Mutating a nanobody against a bS18 acetyltransferase

The target was [ribosomal protein bS18]-alanine N-acetyltransferase from a Pseudomonadota bacterium: MREHDIPSVVAIERRCYDFPWSVAVFSDCLCVGYCCWTIFQSSDMAGYGIMTVAAQECHILNICVDLEFRRQGYAGTLLDRLLESAASNCAKTAYLEVRPSNRAALKLYIGAGFTQKSARPRYYPAQNGREDALVLRKQIGRQ

The starting nanobody, numbered sequentially along its chain, was: QVQLQESGGGLVQAGGSLRLSCAASGNLISPLDMGWYRQAPGKEREFVAAIDSRGGTSYADSVKGRFTISRDNAKNTVYLQMNSLKPEDTAVYYCASILFDYWGQGTQVTVSS

Structure prediction before any mutation:
Amino acid sequence: MREHDIPSVVAIERRCYDFPWSVAVFSDCLCVGYCCWTIFQSSDMAGYGIMTVAAQECHILNICVDLEFRRQGYAGTLLDRLLESAASNCAKTAYLEVRPSNRAALKLYIGAGFTQKSARPRYYPAQNGREDALVLRKQIGRQ
Amino acid sequence: QVQLQESGGGLVQAGGSLRLSCAASGNLISPLDMGWYRQAPGKEREFVAAIDSRGGTSYADSVKGRFTISRDNAKNTVYLQMNSLKPEDTAVYYCASILFDYWGQGTQVTVSS
Repeated sequence: MREHDIPSVVAIERRCYDFPWSVAVFSDCLCVGYCCWTIFQSSDMAGYGIMTVAAQECHILNICVDLEFRRQGYAGTLLDRLLESAASNCAKTAYLEVRPSNRAALKLYIGAGFTQKSARPRYYPAQNGREDALVLRKQIGRQ
Repeated sequence: QVQLQESGGGLVQAGGSLRLSCAASGNLISPLDMGWYRQAPGKEREFVAAIDSRGGTSYADSVKGRFTISRDNAKNTVYLQMNSLKPEDTAVYYCASILFDYWGQGTQVTVSS
């Protein structure tokens, strides 16, 4: 992902979320050197992924695939690319946070070999109350 | 690694206001879900307010209408505006990031009757 990709990224973000990340959030991620990947079908952006790597861990912050490109393996390909980049940056463990109600994301992560590390009761904000936060973990690389 | 520092606590009369700040360092908070929690002496830590990375907010019933959580991503800071304070709001207030399970050291809020 480069600065000139951000308009296309934000367009996808706005289609995927009622309250999307702003241009400024994506720009900040690039500026501080987070791993920011885009995936294309030909010349069309299909999705993006954002993660941090520090202290031998990576934390996956956002994976999104545009509605018309779903169920074609792009989310899995993005996740694999992020984990490869994390391994190249000496990360040994990947973490992410997911709402139990996000069944599609949960299925993706479990299918990719993530397991539940913990649950945080009543910590997530929600429009209609609070729901648990699930923290998922995966060991990275061949050891 | 996010490091969190709370400030803005103190002693205030019932009905008064305080603004708590949570300054983060070592990482961005703009892509993170952040929250405020509190612990009174002899009680369990309880949820107060949360703000997600997309600006969605949630509040404990005991503080709705009185407290407002906000974020300033340019300053890497989360705020808790506390109005109409009551003696039962007396606690140590903690800022937290759920994903990293990081907690600040806390700031004392004391509301006198």

Every structure and every effect on binding described here came from computation, and none from experiment.

The first design made Asn27→Trp and Leu28→Trp in the binder's CDR1. Asn27 had hydrogen-bonded to target Tyr34, and Leu28 had rested against target Asp28, Val32 and Tyr34. When both mutations were made, the nanobody was predicted to bind worse. No reliable pose emerged, so I could only suspect that adjacent indoles were too bulky here. The starting sequence remained the parent.

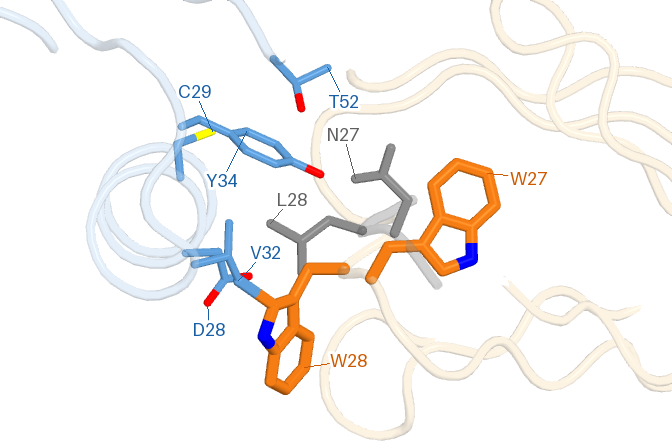
Binder Leu28→Trp and Asn27→Trp beside target Asp28, Val32 and Tyr34, with old side chains gray, new ones orange and target residues blue. Dashes in these pictures mark polar contacts in a single prediction; the text follows the consensus of the predictions, so the two can differ.

Next came Ser53→Glu in CDR2 and Leu99→Gln in CDR3. Ser53 had touched and hydrogen-bonded to target Trp21, while Leu99 had lain against target His59, Leu96 and Glu97. With this pair, predicted affinity fell. The complex could not be modelled with confidence, though a long, charged glutamate may have been a poor substitute for the small hydroxyl beside Trp21.

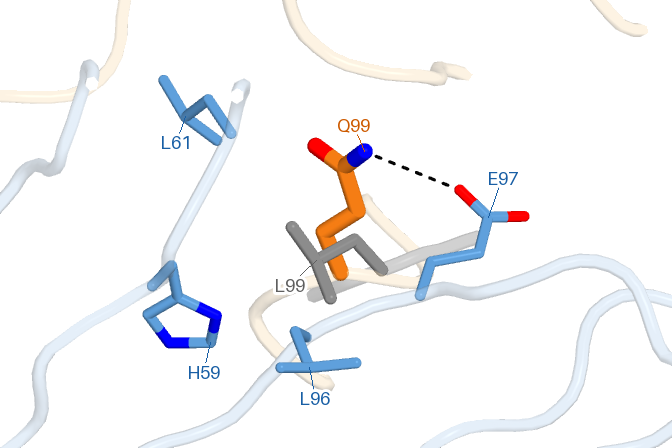
Binder Leu99→Gln among target His59, Leu61, Leu96 and Glu97.

Arg54→Leu was then paired with Leu99→Ile. Binder Arg54 had formed a salt bridge to target Glu13 and lain along Tyr17, Phe19, Pro20 and Trp21; Leu99 had the contacts just described. Swapping these in gave a weaker predicted binder, with no dependable pose. Leucine could not supply that salt bridge, a plausible cost, although the isoleucine may also have mattered.

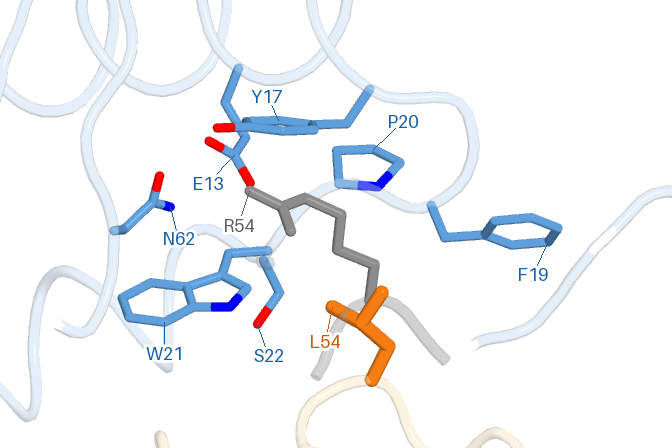
Binder Arg54→Leu near target Glu13, Tyr17, Phe19 and Trp21.

The following design combined Leu28→Pro, at the contact with target Asp28, Val32 and Tyr34, with Gly56→Arg in CDR2, where glycine had only grazed target Pro125. Once these were made, the nanobody was predicted to bind better, and this became the parent. Pro28 kept the contacts with target Asp28 and Val32, and Arg56 reached target Phe19, despite lying near the positive Arg99. Binder Ser30 gained a hydrogen bond to target Asp28, while Asn27 lost its bond to Tyr34. A stiffer CDR1 or the added packing could have been responsible.

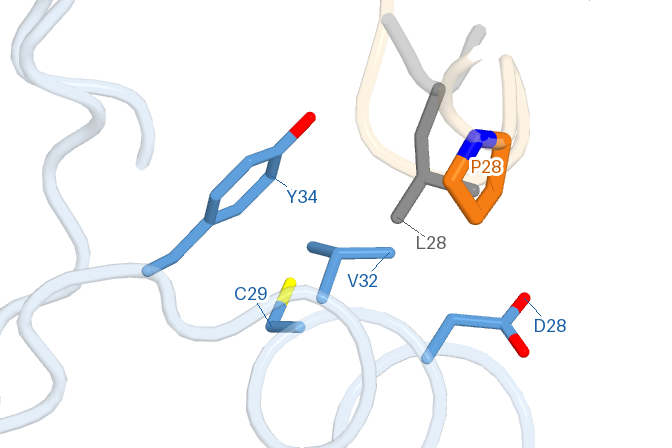
Binder Leu28→Pro beside target Asp28, Cys29, Val32 and Tyr34.

On that background came Arg54→Lys and Phe100→Tyr. Binder Arg54 had bridged to target Glu13, met the nearby aromatic rings and hydrogen-bonded to the Phe19 backbone; Phe100, in CDR3, had touched target His59 and Leu61. With these mutations, computed affinity fell sharply, and the pose was uncertain. Lysine preserved the charge, so perhaps arginine's flat, hydrogen-bonding guanidinium was needed, or the tyrosine hydroxyl was poorly accommodated.

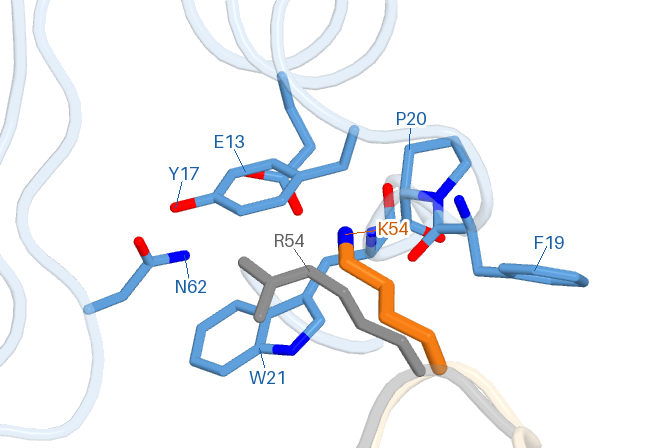
Binder Arg54→Lys, laid onto the parent's pose, with target Glu13, Tyr17, Phe19 and Trp21.

Another design joined Asp33→Lys in CDR1 to Leu99→Gln. Binder Asp33 had sat close to the likewise negative target Glu97, which Leu99 had contacted along with His59 and Leu96. The swaps produced a stronger predicted binder, and both were carried forward. Lys33 formed a salt bridge with target Glu97, and Gln99 hydrogen-bonded to it. The pose shifted, bringing binder Trp103 onto target Tyr123 and taking Phe100 off target Leu61. Turning repulsion into attraction seemed the likeliest explanation, particularly as Gln99 had earlier appeared in a losing pair, but the lysine was never tested alone.

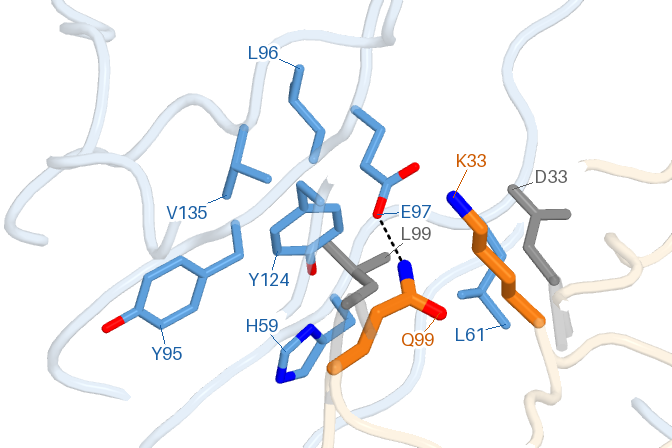
Binder Leu99→Gln and Asp33→Lys around target His59, Leu96, Glu97 and Tyr124.

Leu32→Pro and Arg56→Val followed. Binder Leu32, in CDR1, had just brushed target Tyr34, and Arg56 had leaned on target Phe19. When both were replaced, the nanobody was predicted to bind far worse and could not be placed reliably. A proline directly after binder Pro31 may have distorted the loop, and valine was probably too short to reach Phe19.

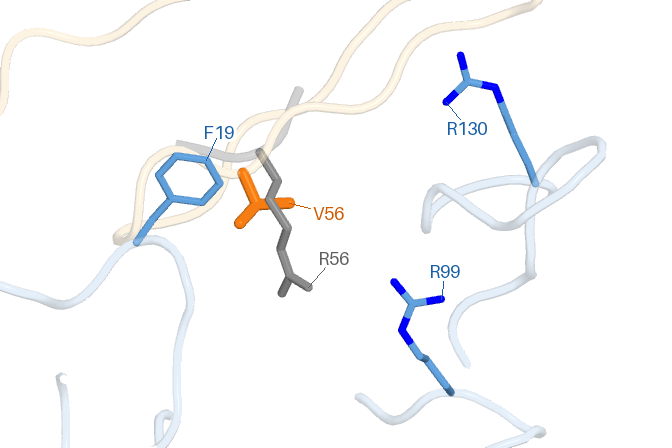
Binder Arg56→Val near target Phe19, Arg99 and Arg130.

The next pair was Ser58→Ala in CDR2 and Gln99→Arg. Ser58 had no consistent partner in this parent, whereas Gln99 had hydrogen-bonded to target Glu97. With these changes, predicted affinity dropped steeply, leaving no trustworthy structure to inspect. Arginine might have complemented the glutamate's charge, but I suspected it was too large there or was repelled by binder Lys33.

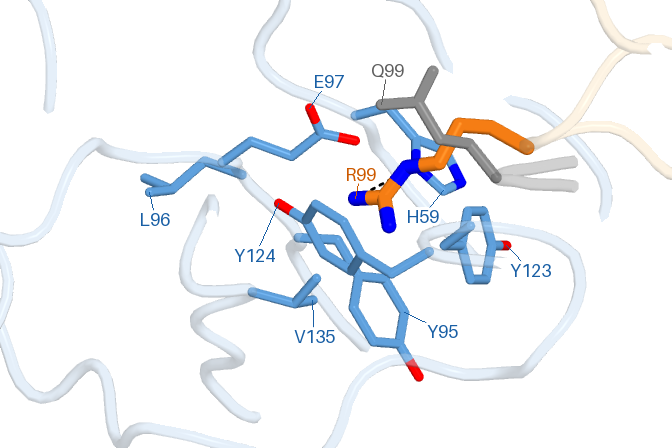
Binder Gln99→Arg among target His59, Glu97, Tyr123 and Tyr124.

Ser30→Leu came together with Arg54→Ile. Binder Ser30 had touched target Val25 and hydrogen-bonded to Asp28, while Arg54's network around target Glu13 and Phe19 now included a hydrogen bond to Asn62. Swapping in the hydrophobic pair left a much weaker predicted binder with no settled pose. Neither new side chain could make those polar interactions, which probably contributed.

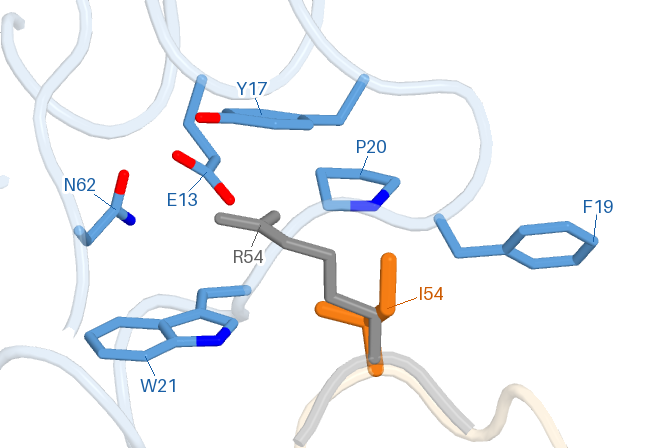
Binder Arg54→Ile, laid onto the parent's pose, with target Glu13, Phe19, Trp21 and Asn62.

Arg54→Gly and Arg56→Leu changed both CDR2 arginines, which had shared target Phe19, with Arg54 also holding Glu13. When these mutations were made, modelled binding was far worse. The binder's position was unresolved, but glycine removed the whole side chain from a well-connected site and may also have loosened the loop.

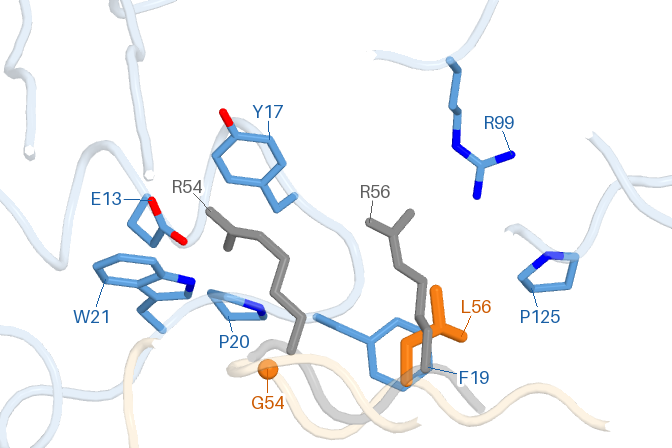
Binder Arg54→Gly and Arg56→Leu near target Glu13, Phe19, Trp21 and Arg99.

Then came Asn27→Thr and Arg56→Ser. Binder Asn27 had by now only skimmed target Val32, and Arg56 had lain on target Phe19 near Arg99. With this pair, predicted affinity fell. Thr27 scarcely reached target Tyr34, and Ser56 made only glancing contact with Arg99. Binder Asp52 gained a salt bridge to target Arg99, and Tyr37 a hydrogen bond to the target's Tyr123 backbone. Losing the Phe19 packing may have outweighed both these gains and the relief of charge repulsion.

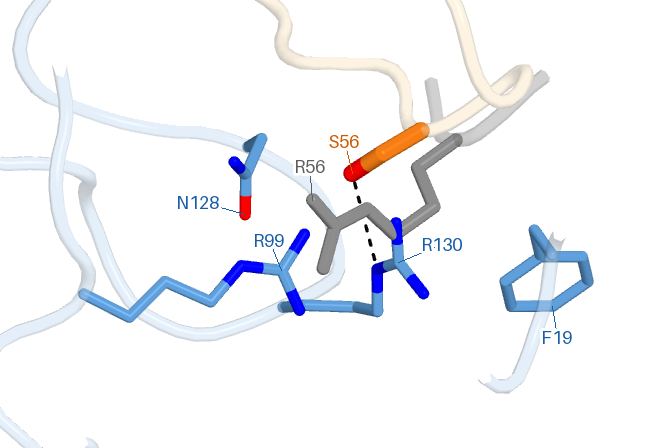
Binder Arg56→Ser beside target Phe19, Arg99, Asn128 and Arg130.

Pro31→Phe was tried with Thr57→Glu. Binder Pro31 had nestled against target Trp21, Cys29 and Leu61, while Thr57, in CDR2, had no lasting contact. After the swaps, the nanobody ended up a far weaker predicted binder. Phe31 retained proline's partners and added target Asp28, Val32 and Tyr34, and Glu57 stayed unengaged. The contacts did not explain the loss; crowding, altered loop shape or the added negative charge were all possible.

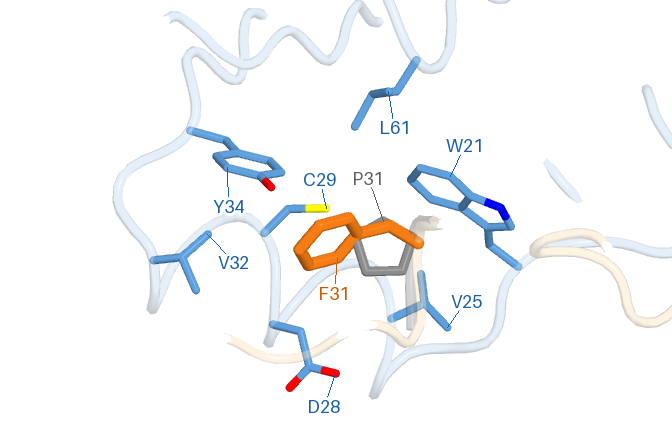
Binder Pro31→Phe among target Trp21, Cys29, Val32, Tyr34 and Leu61.

Leu32→Trp and Thr57→Ala replaced a leucine that had hardly touched target Tyr34 and the same unengaged threonine. When both were made, the nanobody was predicted to bind better, and it became the parent. Trp32 hydrogen-bonded to target Tyr34, binder Tyr37 gained a bond to the target's Tyr123 backbone, and Ala57 found no steady partner. The indole's longer reach and NH donor offered a likely reason, though an indirect effect of alanine could not be excluded.

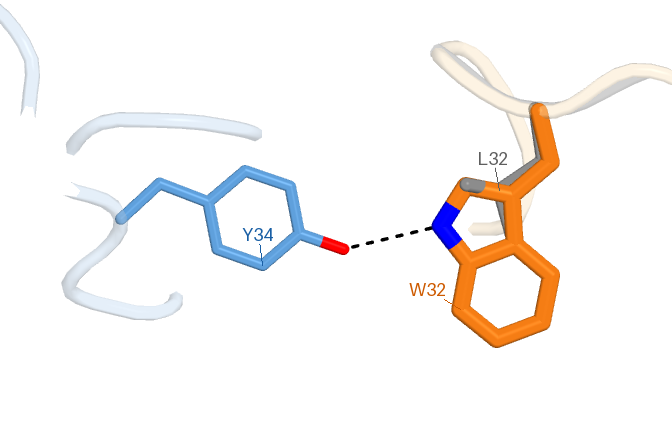
Binder Leu32→Trp beside target Tyr34.

The next design carried Pro28→Val and Phe100→Thr. Pro28 had sat against target Asp28 and Val32, and Phe100 against target Thr52 and His59. With these mutations, computed affinity declined. Val28 kept the same partners, but Thr100 held only His59. Binder Trp32 picked up target Thr52 and His59, and Asn27 regained its bond to Tyr34. However, binder Glu44, Arg54 and Ile98 lost their links to target Arg122, Asn62 and Tyr123, respectively. Removing either ring may have changed how the binder was seated.

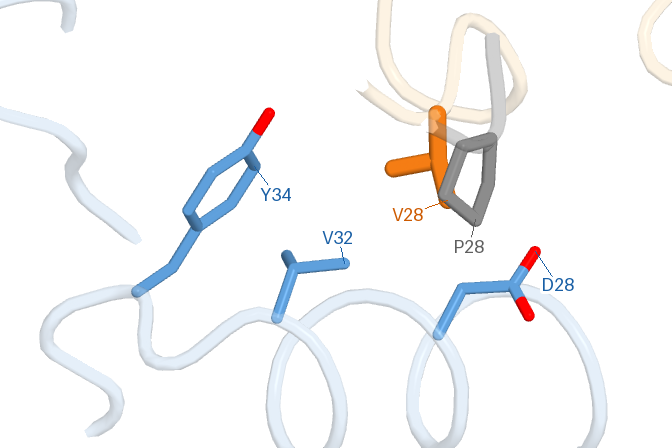
Binder Pro28→Val near target Asp28, Val32 and Tyr34.

Ser53→Gly and Ser58→Arg altered the binder serine bonded to target Trp21 and another that now rested on target Pro125. Swapping them in gave a much weaker predicted binder. Arg58 formed a salt bridge to target Asp132, but Gly53 barely met Trp21, and binder Ser30 and Ile98 came away from target Val25 and Tyr123. The new ion pair apparently could not make up for the lost hydrogen bond and packing.

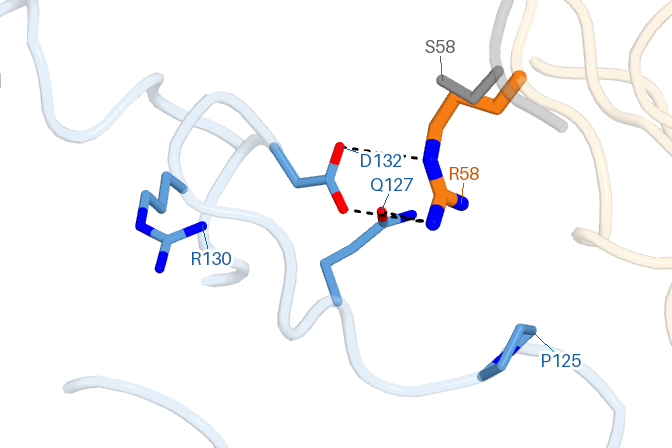
Binder Ser58→Arg beside target Pro125, Gln127, Arg130 and Asp132.

Arg56→Lys was combined with Phe100→Ala. Arg56 had packed against target Phe19 and Arg99, and Phe100 against target Thr52 and His59. Once these were made, the nanobody was predicted to bind far worse. Lys56 remained against the positive Arg99 but missed Phe19, and Ala100 only grazed His59. In a shifted pose, binder Trp32 met target Thr52, His59 and Leu61, while framework Tyr37 and Glu44 lost target Tyr123 and Arg122. The design seemed to retain the repulsion while surrendering useful packing.

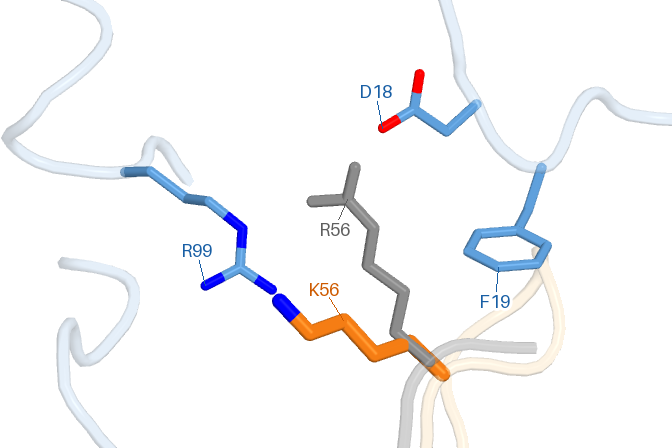
Binder Arg56→Lys near target Asp18, Phe19 and Arg99.

Pro31→Leu and Phe100→Leu changed the binder's contacts with target Trp21, Cys29 and Leu61, and with Thr52 and His59, respectively. With both leucines, predicted affinity fell a long way, and no convincing pose was found. Both sites stayed hydrophobic, suggesting that shape mattered at one or both.

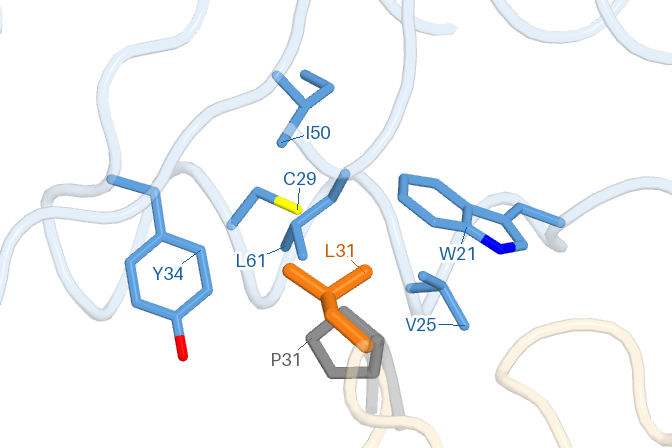
Binder Pro31→Leu among target Trp21, Val25, Cys29 and Leu61.

Asn27→Asp was paired with Ile98→Phe in CDR3. Asn27 had lightly touched target Val32, and Ile98 had lain against target Tyr123 and Tyr124. The swaps yielded a weaker predicted binder. Asp27 settled onto Val32, and Phe98 kept both tyrosines. Binder Gln99 gained packing with target His59 and backbone hydrogen bonds to His59 and Arg120, but Glu44 lost its salt bridge to target Arg122. That loss, or a carboxylate against valine, may have been costly, though the contacts gave no clear answer.

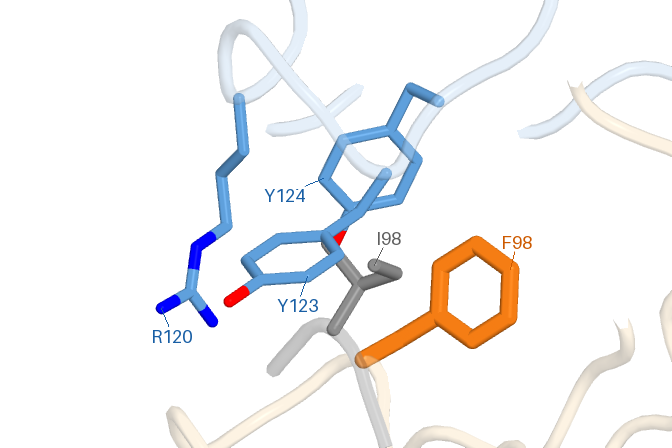
Binder Ile98→Phe beside target Arg120, Tyr123 and Tyr124.

The best design overall carried Leu28→Pro, Leu32→Trp, Asp33→Lys, Gly56→Arg, Thr57→Ala and Leu99→Gln. It had a confidently modelled interface and was predicted to bind far better than the start. Its sequence was: QVQLQESGGGLVQAGGSLRLSCAASGNPISPWKMGWYRQAPGKEREFVAAIDSRGRASYADSVKGRFTISRDNAKNTVYLQMNSLKPEDTAVYYCASIQFDYWGQGTQVTVSS

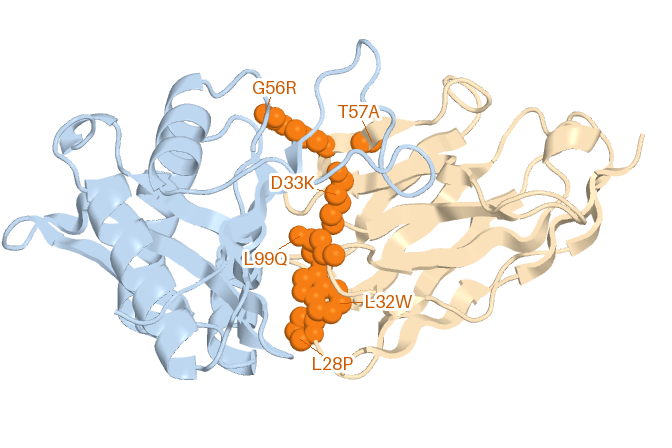
The whole final complex, with the target pale blue, the binder pale orange and side chains that differ from the start as orange spheres.

The predictions favored a CDR2 built around Arg54, which paired with target Glu13, packed among Tyr17, Phe19 and Trp21, and donated hydrogen bonds. Beside it they favored a small hydroxyl at binder position 53 for target Trp21, and an arginine at 56 reaching target Phe19. In CDR1 the preference was for compact prolines at 28 and 31, Ser30 to bond with target Asp28, Trp32 to reach target Tyr34, and a positive residue at 33 opposite target Glu97.

In CDR3 they favored Ile98 against target Tyr123 and Tyr124, and Phe100 against target Thr52 and His59. Neutral Gln99 was accommodated, although its bond to Glu97 was not among the final contacts. The binder's framework also took part, with Tyr37, Glu44, Phe47 and Trp103 engaging the target loop from Arg122 to Pro125.

Designs fared worse in the predictions when they replaced binder Ser53, Arg54, Arg56 or Phe100, enlarged Pro31, or put arginine at 99, and extra contacts alone did not rescue them. Because every design changed two residues, these preferences were firmest where different substitutions agreed, as at Arg54, Arg56 and Phe100.